Side-chain changes in a minibinder against 8-oxo-dGTP diphosphatase

The target is 8-oxo-dGTP diphosphatase from Maritalea.

Target sequence: MSNSVNVVSAALFDGDNVLLVQRKHPPFQHYWSLPGGHMQPDESAKDAIQREILEETGLSVSQFHEVQQHASAGYTLQVFVAHADIAKAQALDDAAAVQIASLHDVPDLTYTPDLWTIIRAAHQRLTEL

Starting binder sequence: HLTREEKKEIATQMQNETLKKLEEMRKTSGKSSKKKIIKYQDQFHKEAEERMKEYGLEEYLII

All structures and binding effects described here are computed, and none is measured.

The first variant changes the binder's histidine 45 to alanine and tyrosine 60 to tryptophan. His45, in helix 2, packs against the target's Tyr31, Thr112 and Pro113 and hydrogen-bonds to the Tyr111 backbone, while Tyr60, in a loop, only grazes the target's Pro27 and Phe28. Predicted affinity falls sharply, and the starting design remains the incumbent. The variant cannot be placed reliably on the target. Losing the histidine ring and its bond is a plausible cause, though the tryptophan may contribute.

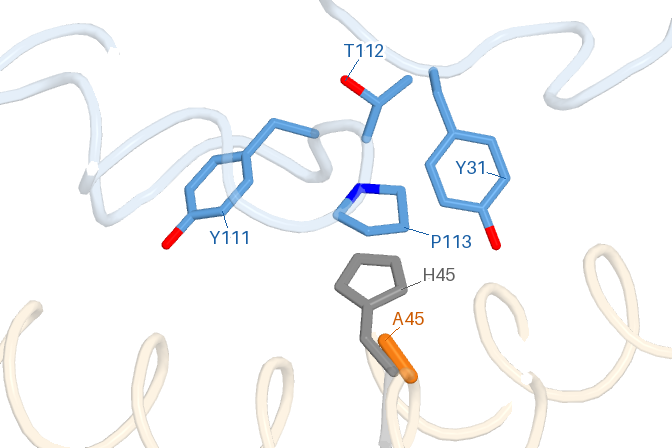
Histidine 45 to alanine, overlaid on the incumbent's pose near target Tyr31, Tyr111, Thr112 and Pro113, with the old side chain gray, the new one orange and target residues blue. Throughout, dashed lines are the polar contacts of just the one model drawn; only those that persist from model to model count as bonds in the text.

In helix 1, leucine 19 to histidine is paired with arginine 26 to leucine. Leu19 rests on the target's His30, Tyr31 and Thr110, with a backbone hydrogen bond to Tyr31. Arg26 lies against the target's Asp108 and Leu109, hydrogen-bonding to their backbones and to Thr110. The result is a large predicted loss. No dependable pose emerges, and either a more polar residue at 19 or the missing arginine bonds could be responsible.

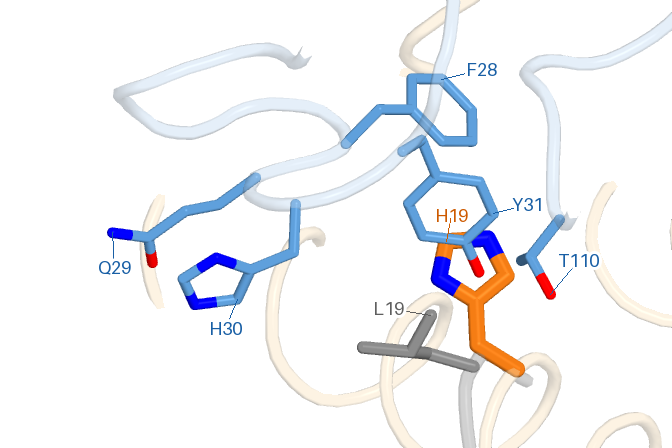
Leucine 19 to histidine, overlaid on the incumbent's pose near target His30, Tyr31 and Thr110.

Glutamine 41 to serine alters a helix 2 residue that hydrogen-bonds to the backbone of the target's Leu109 and Tyr111 and packs against Tyr111. Predicted affinity is much lower. The binding position becomes uncertain, probably because serine is too short to reach the backbone groups that the glutamine amide engages.

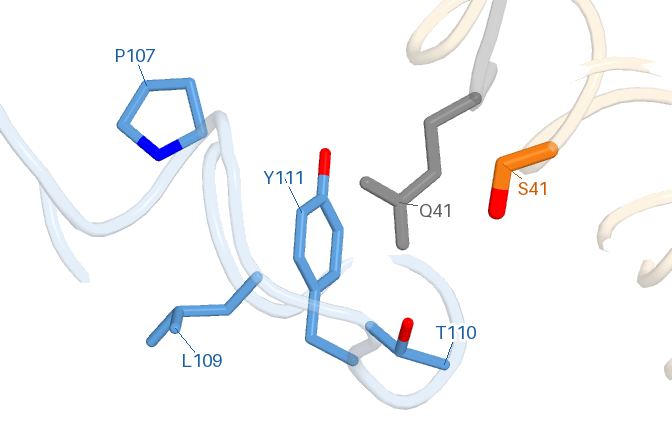
Glutamine 41 to serine, shown with target Leu109, Thr110 and Tyr111.

Threonine 12 to isoleucine accompanies histidine 45 to asparagine. Thr12, in helix 1, touches the target's Pro26, and His45 sits against the target's Tyr31 and its Tyr111 to Pro113 stretch. Predicted affinity falls steeply, with no credible placement. Asparagine can donate a hydrogen bond but lacks the ring's reach and packing surface, which may matter, although the change at 12 is not ruled out.

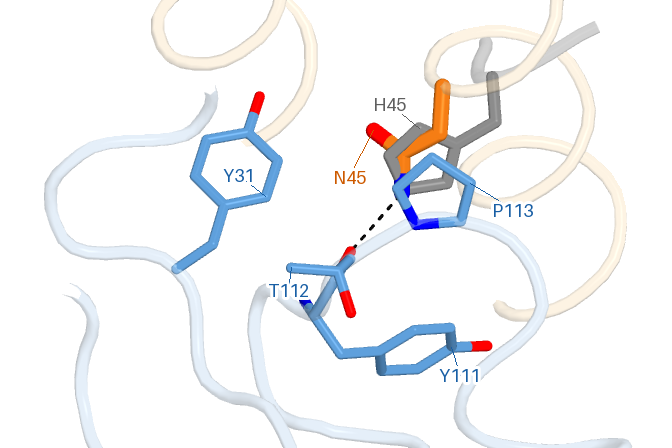
Histidine 45 to asparagine, shown with target Tyr31, Tyr111, Thr112 and Pro113.

The binder's terminal loop receives tyrosine 60 to arginine and isoleucine 63 to valine. Tyr60 brushes the target's Pro27 and Phe28, and Ile63 packs against its Thr112. A large predicted loss follows, and the pose is unresolved. The modest contacts of these residues do not readily explain so large an effect.

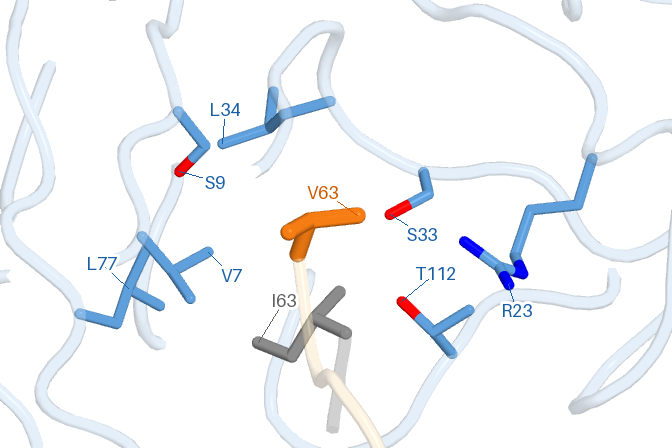
Isoleucine 63 to valine, shown with target Arg23, Ser33 and Thr112.

Glutamine 41 to leucine puts a hydrocarbon of similar size in place of the amide that bonds to the target's Leu109 and Tyr111 backbone. Predicted affinity is far lower, so the starting design is still the incumbent. Like the serine variant, this one has no trustworthy pose. Together they suggest that the position needs both length and hydrogen-bonding ability.

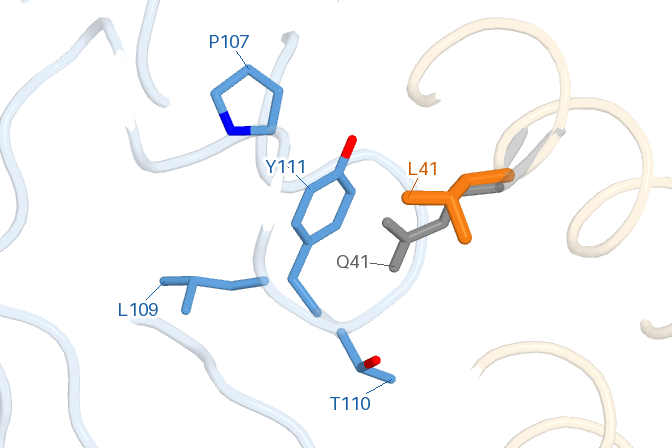
Glutamine 41 to leucine, overlaid on the incumbent's pose near target Leu109, Thr110 and Tyr111.

Glutamate 58 to glutamine removes the charge from a loop residue that only skims the target's Ala73. Predicted affinity is essentially unchanged, and the incumbent stays. Gln58 makes no lasting contact, and the binder's Lys34 stops packing against the target's Asp108. The charge at this peripheral position appears to matter little.

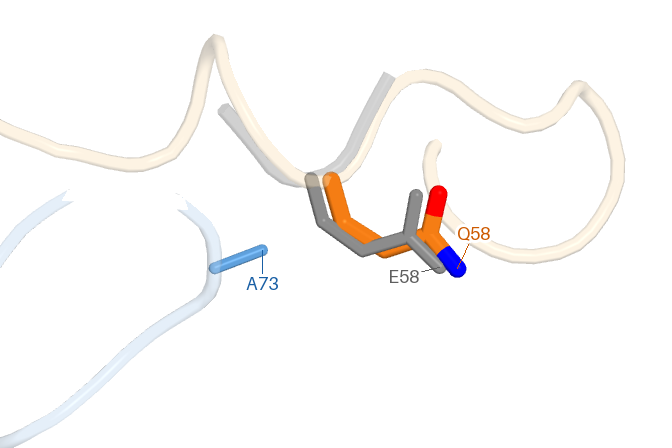
Glutamate 58 to glutamine, shown with target Ala73.

Leucine 22 to isoleucine reshapes a helix 1 side chain that rests on the target's Thr110. Predicted affinity rises, and this variant becomes the incumbent. Ile22 keeps that contact and the binder's Arg26 now also packs against Thr110, while its Lys34 loses packing with the target's Asp108. Branching nearer the backbone may seat the helix more snugly around the threonine.

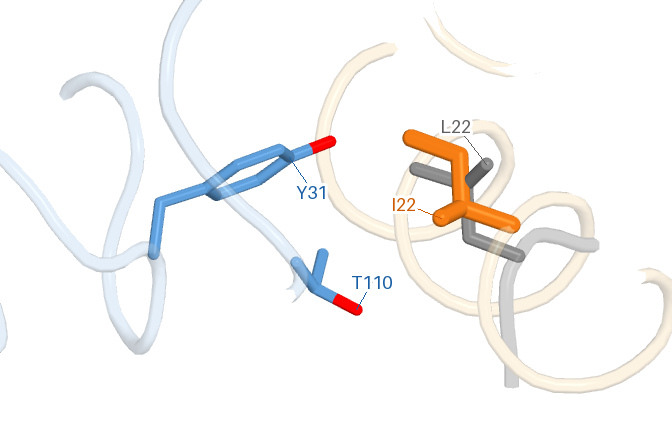
Leucine 22 to isoleucine, shown with target Tyr31 and Thr110.

Leucine 19 to tyrosine places an aromatic ring where leucine meets the target's His30, Tyr31 and Thr110. This brings a predicted gain and is carried forward alongside Ile22. Tyr19 keeps the same partners and the backbone bond to Tyr31. The binder's Glu23 gains a hydrogen bond to Thr110, and its Arg26 gains one to the target's Pro107 backbone while giving up packing on Thr110. The broader ring may cover this partly aromatic patch better and shift its neighbors into bonding range.

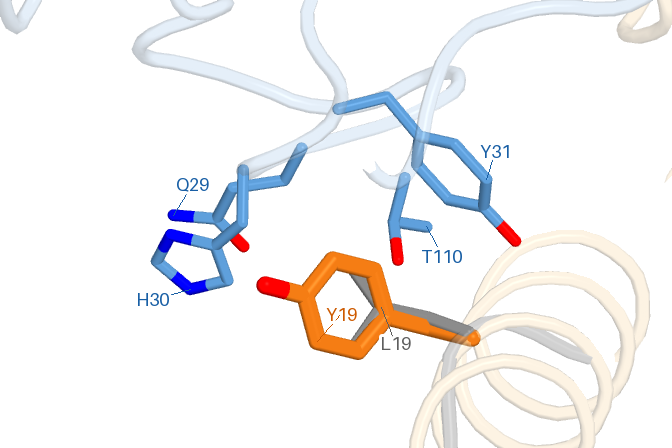
Leucine 19 to tyrosine, shown with target His30, Tyr31 and Thr110.

Lysine 34 to asparagine is combined with isoleucine 63 to aspartate. Lys34, in helix 2, packs against the target's His104, bonds to its backbone and forms a salt bridge with Asp108. In this incumbent, the backbone of Ile63 hydrogen-bonds to the target's Arg23. Predicted affinity falls markedly. Asn34 keeps the His104 bond and touches the target's Pro107, but the salt bridge is gone. Asp63 retains the backbone bond, packs against the target's Arg23 and Thr112, and hydrogen-bonds to Ser33 and Thr112. These additions may not repay the lost ion pair or the cost of stripping water from a carboxylate.

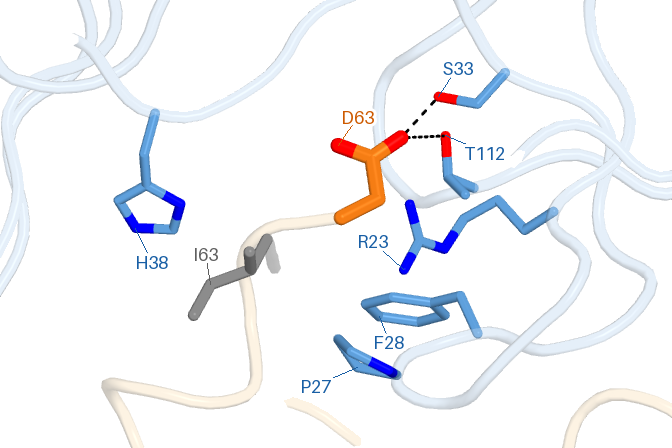
Isoleucine 63 to aspartate, shown with target Arg23, Ser33 and Thr112.

Arginine 26 to leucine comes with isoleucine 38 to valine. Arg26 hydrogen-bonds along the target's Pro107 to Thr110 stretch, and Ile38, in helix 2, packs against the target's Pro107 and Trp116. Predicted affinity is much lower, and no pose is well supported. Both changes shorten side chains near Pro107, but this variant cannot separate their effects.

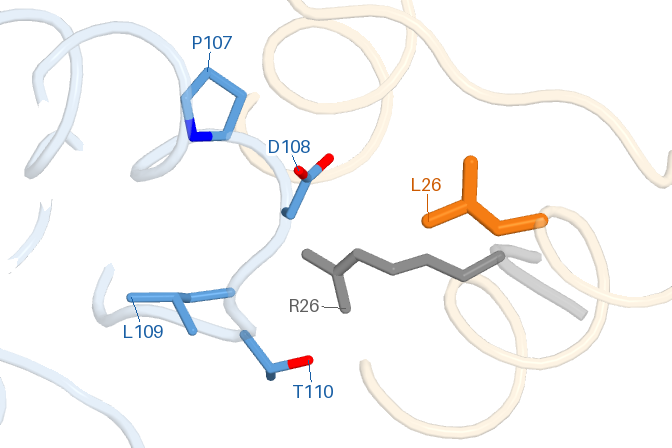
Arginine 26 to leucine, overlaid on the incumbent's pose near target Pro107, Asp108, Leu109 and Thr110.

Arginine 26 to valine, made alone, swaps the long side chain bonded to the target's Pro107 to Thr110 stretch for a short, branched one. The predicted loss is large, and the binder's placement is unclear. Valine cannot make those bonds and is probably too short to preserve the packing on the target's Asp108 and Leu109.

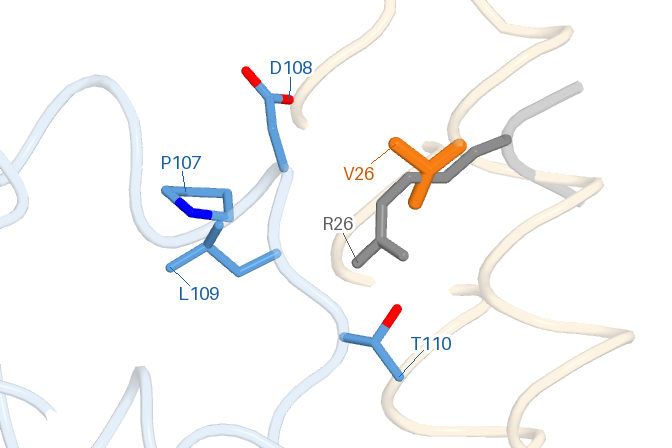
Arginine 26 to valine, shown with target Pro107, Asp108, Leu109 and Thr110.

Glutamate 23 to asparagine and arginine 26 to glutamine neutralize neighboring helix 1 residues. Both hydrogen-bond to the target's Thr110, and Arg26 also bonds to the backbone just before it. Predicted affinity falls a long way, leaving no reliable pose. The replacements are polar but shorter, and may fail to reach the same partners.

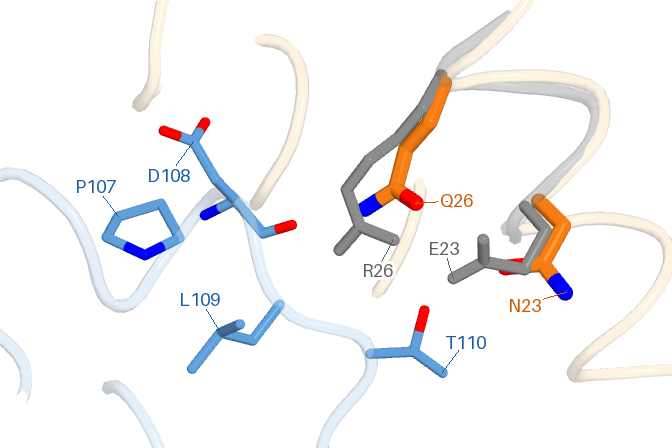
Arginine 26 to glutamine and glutamate 23 to asparagine, overlaid on the incumbent's pose near target Pro107, Asp108, Leu109 and Thr110.

Arginine 26 to leucine is now made by itself, at the position that packs against the target's Asp108 and Leu109 and bonds to the surrounding backbone. Predicted affinity is far lower, and the complex is again poorly defined. With the rest of this incumbent unchanged, nonpolar packing apparently cannot make up for the arginine's hydrogen bonds.

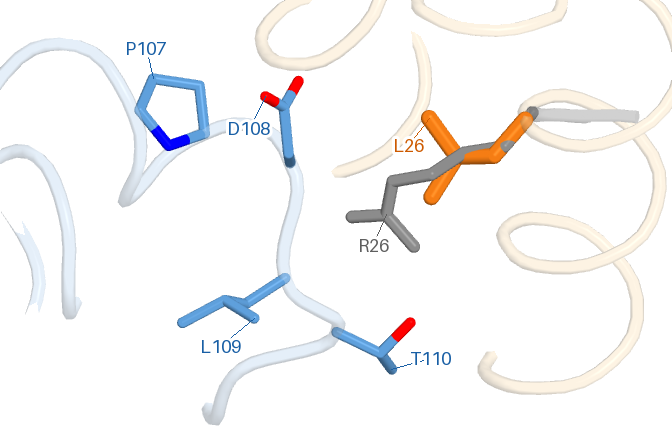
Arginine 26 to leucine, overlaid on the incumbent's pose beside target Pro107 to Thr110.

Isoleucine 22 to proline joins arginine 26 to asparagine. Both original residues touch the target's Thr110, and Arg26 extends along to Pro107. There is a heavy predicted loss, so the design with Tyr19 and Ile22 remains the incumbent. No convincing pose is found. Proline lacks the backbone NH needed within a helix and may distort helix 1, while asparagine has much less reach than arginine.

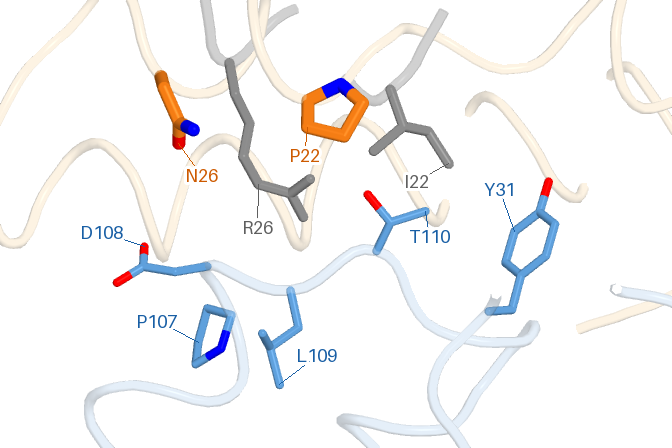
Arginine 26 to asparagine and isoleucine 22 to proline, overlaid on the incumbent's pose near target Tyr31 and Pro107 to Thr110.

Arginine 26 to leucine is paired with isoleucine 63 to proline. Arg26 bonds along the target's Pro107 to Thr110 stretch, and Ile63 bonds through its backbone to the target's Arg23. Predicted affinity rises, and both changes enter the incumbent. Leu26 packs against the target's Asp108 and Leu109 without hydrogen bonds, and Pro63 packs against its Phe28 and Thr112. Because Leu26 alone gives a predicted loss in the same background, the proline accounts for the difference, perhaps by stiffening the tail into a better anchor. Proline is not tested with Arg26, so whether the leucine itself helps is unknown.

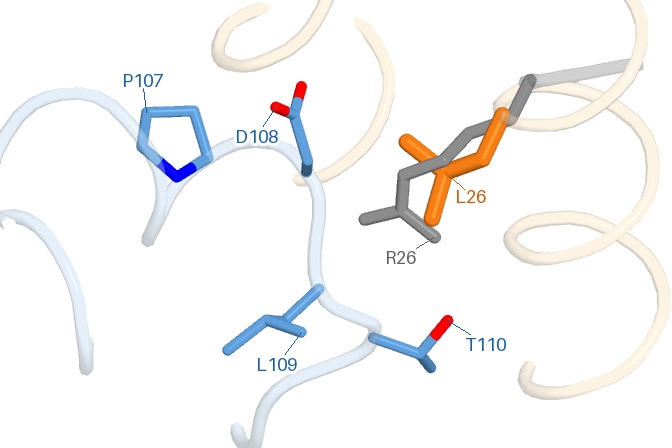
Arginine 26 to leucine, shown with target Pro107, Asp108, Leu109 and Thr110.

Isoleucine 38 to leucine is made with isoleucine 62 to aspartate. Ile38 lies against the target's Pro107 and Trp116, and Ile62, in the tail, against its Tyr75. Predicted affinity is sharply lower, and the incumbent stands. The variant has no well-defined pose. A carboxylate is probably a poor substitute for hydrocarbon against the tyrosine ring, though the altered branching at 38 could also contribute.

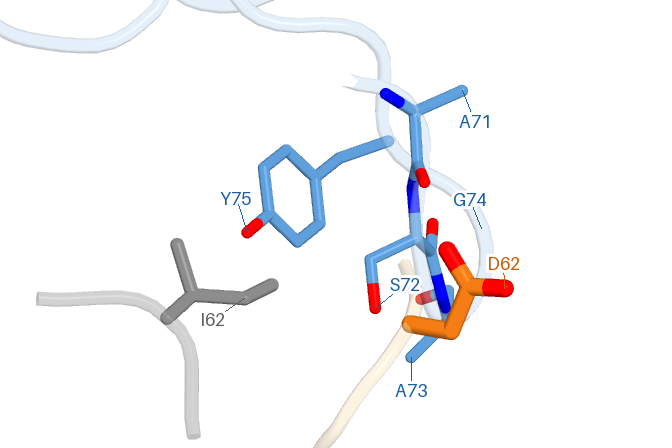
Isoleucine 62 to aspartate, overlaid on the incumbent's pose near target Ala73, Gly74 and Tyr75.

Glutamine 15 to alanine is combined with isoleucine 38 to valine. Gln15, in helix 1, packs against the target's Pro27 and Phe28, bonds to the Phe28 backbone, and uses its own backbone to bond to Tyr31. Ile38 touches the target's Pro107 and Trp116. The pair gives a predicted gain and becomes the incumbent. Ala15 loses the bond to Phe28 but keeps the other contacts, and Val38 keeps its partners. The binder's Ala11 and Thr12 gain packing on the target's Pro27 and Pro26, respectively. The binder's His45 trades packing on the target's Tyr31 and Thr112 for Tyr111, and its Pro63 leaves Thr112. Smaller side chains may let the helices settle closer, but neither change can be credited alone.

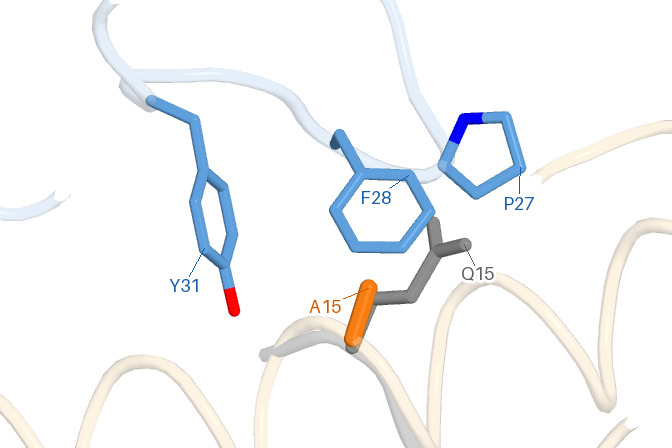
Glutamine 15 to alanine, shown with target Pro27, Phe28 and Tyr31.

This incumbent is the best design overall, carrying Ala15, Tyr19, Ile22, Leu26, Val38 and Pro63. Its interface is modelled with confidence, and its predicted affinity is far higher than that of the starting design.

Final binder sequence: HLTREEKKEIATQMANETYKKIEEMLKTSGKSSKKKIVKYQDQFHKEAEERMKEYGLEEYLIP

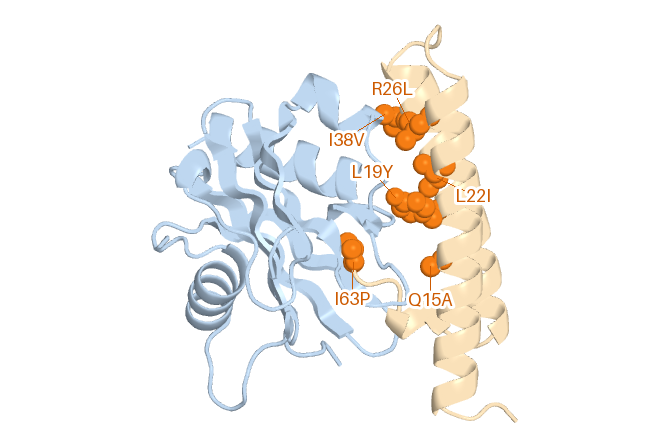
The final complex, with the target pale blue, the binder pale orange and side chains that differ from the start as orange spheres.

Against this target, the predictions favor a binder that pairs hydrogen bonds to the Leu109 to Tyr111 backbone with close nonpolar packing on either side. In helix 2, that means glutamine at 41 and, on less direct evidence, histidine at 45 and lysine at 34 opposite the target's Asp108. Valine or isoleucine at 38 suits the target's Pro107 and Trp116. In helix 1, the predictions favor tyrosine at 19 against the target's His30 and Tyr31, and isoleucine at 22 beside its Thr110. Alanine at 15, tested only with Val38, fits against the target's Pro27 and Phe28. Position 26 favors arginine unless proline occupies 63, in which case leucine serves.

The tail is best kept nonpolar at its tip. In the final model, Ile62 packs against the target's Val7 and Tyr75, Pro63 packs against its His70, Tyr75, Leu77, Asp114 and Ile118, and both bond through their backbones to its Arg23. The predictions most clearly disfavor a short or nonpolar side chain at 41 and removal of Arg26 without a compensating change. Proline within helix 1, aspartate at 62 or 63, and replacement of Tyr60 also look worth avoiding, though each is seen only alongside another change.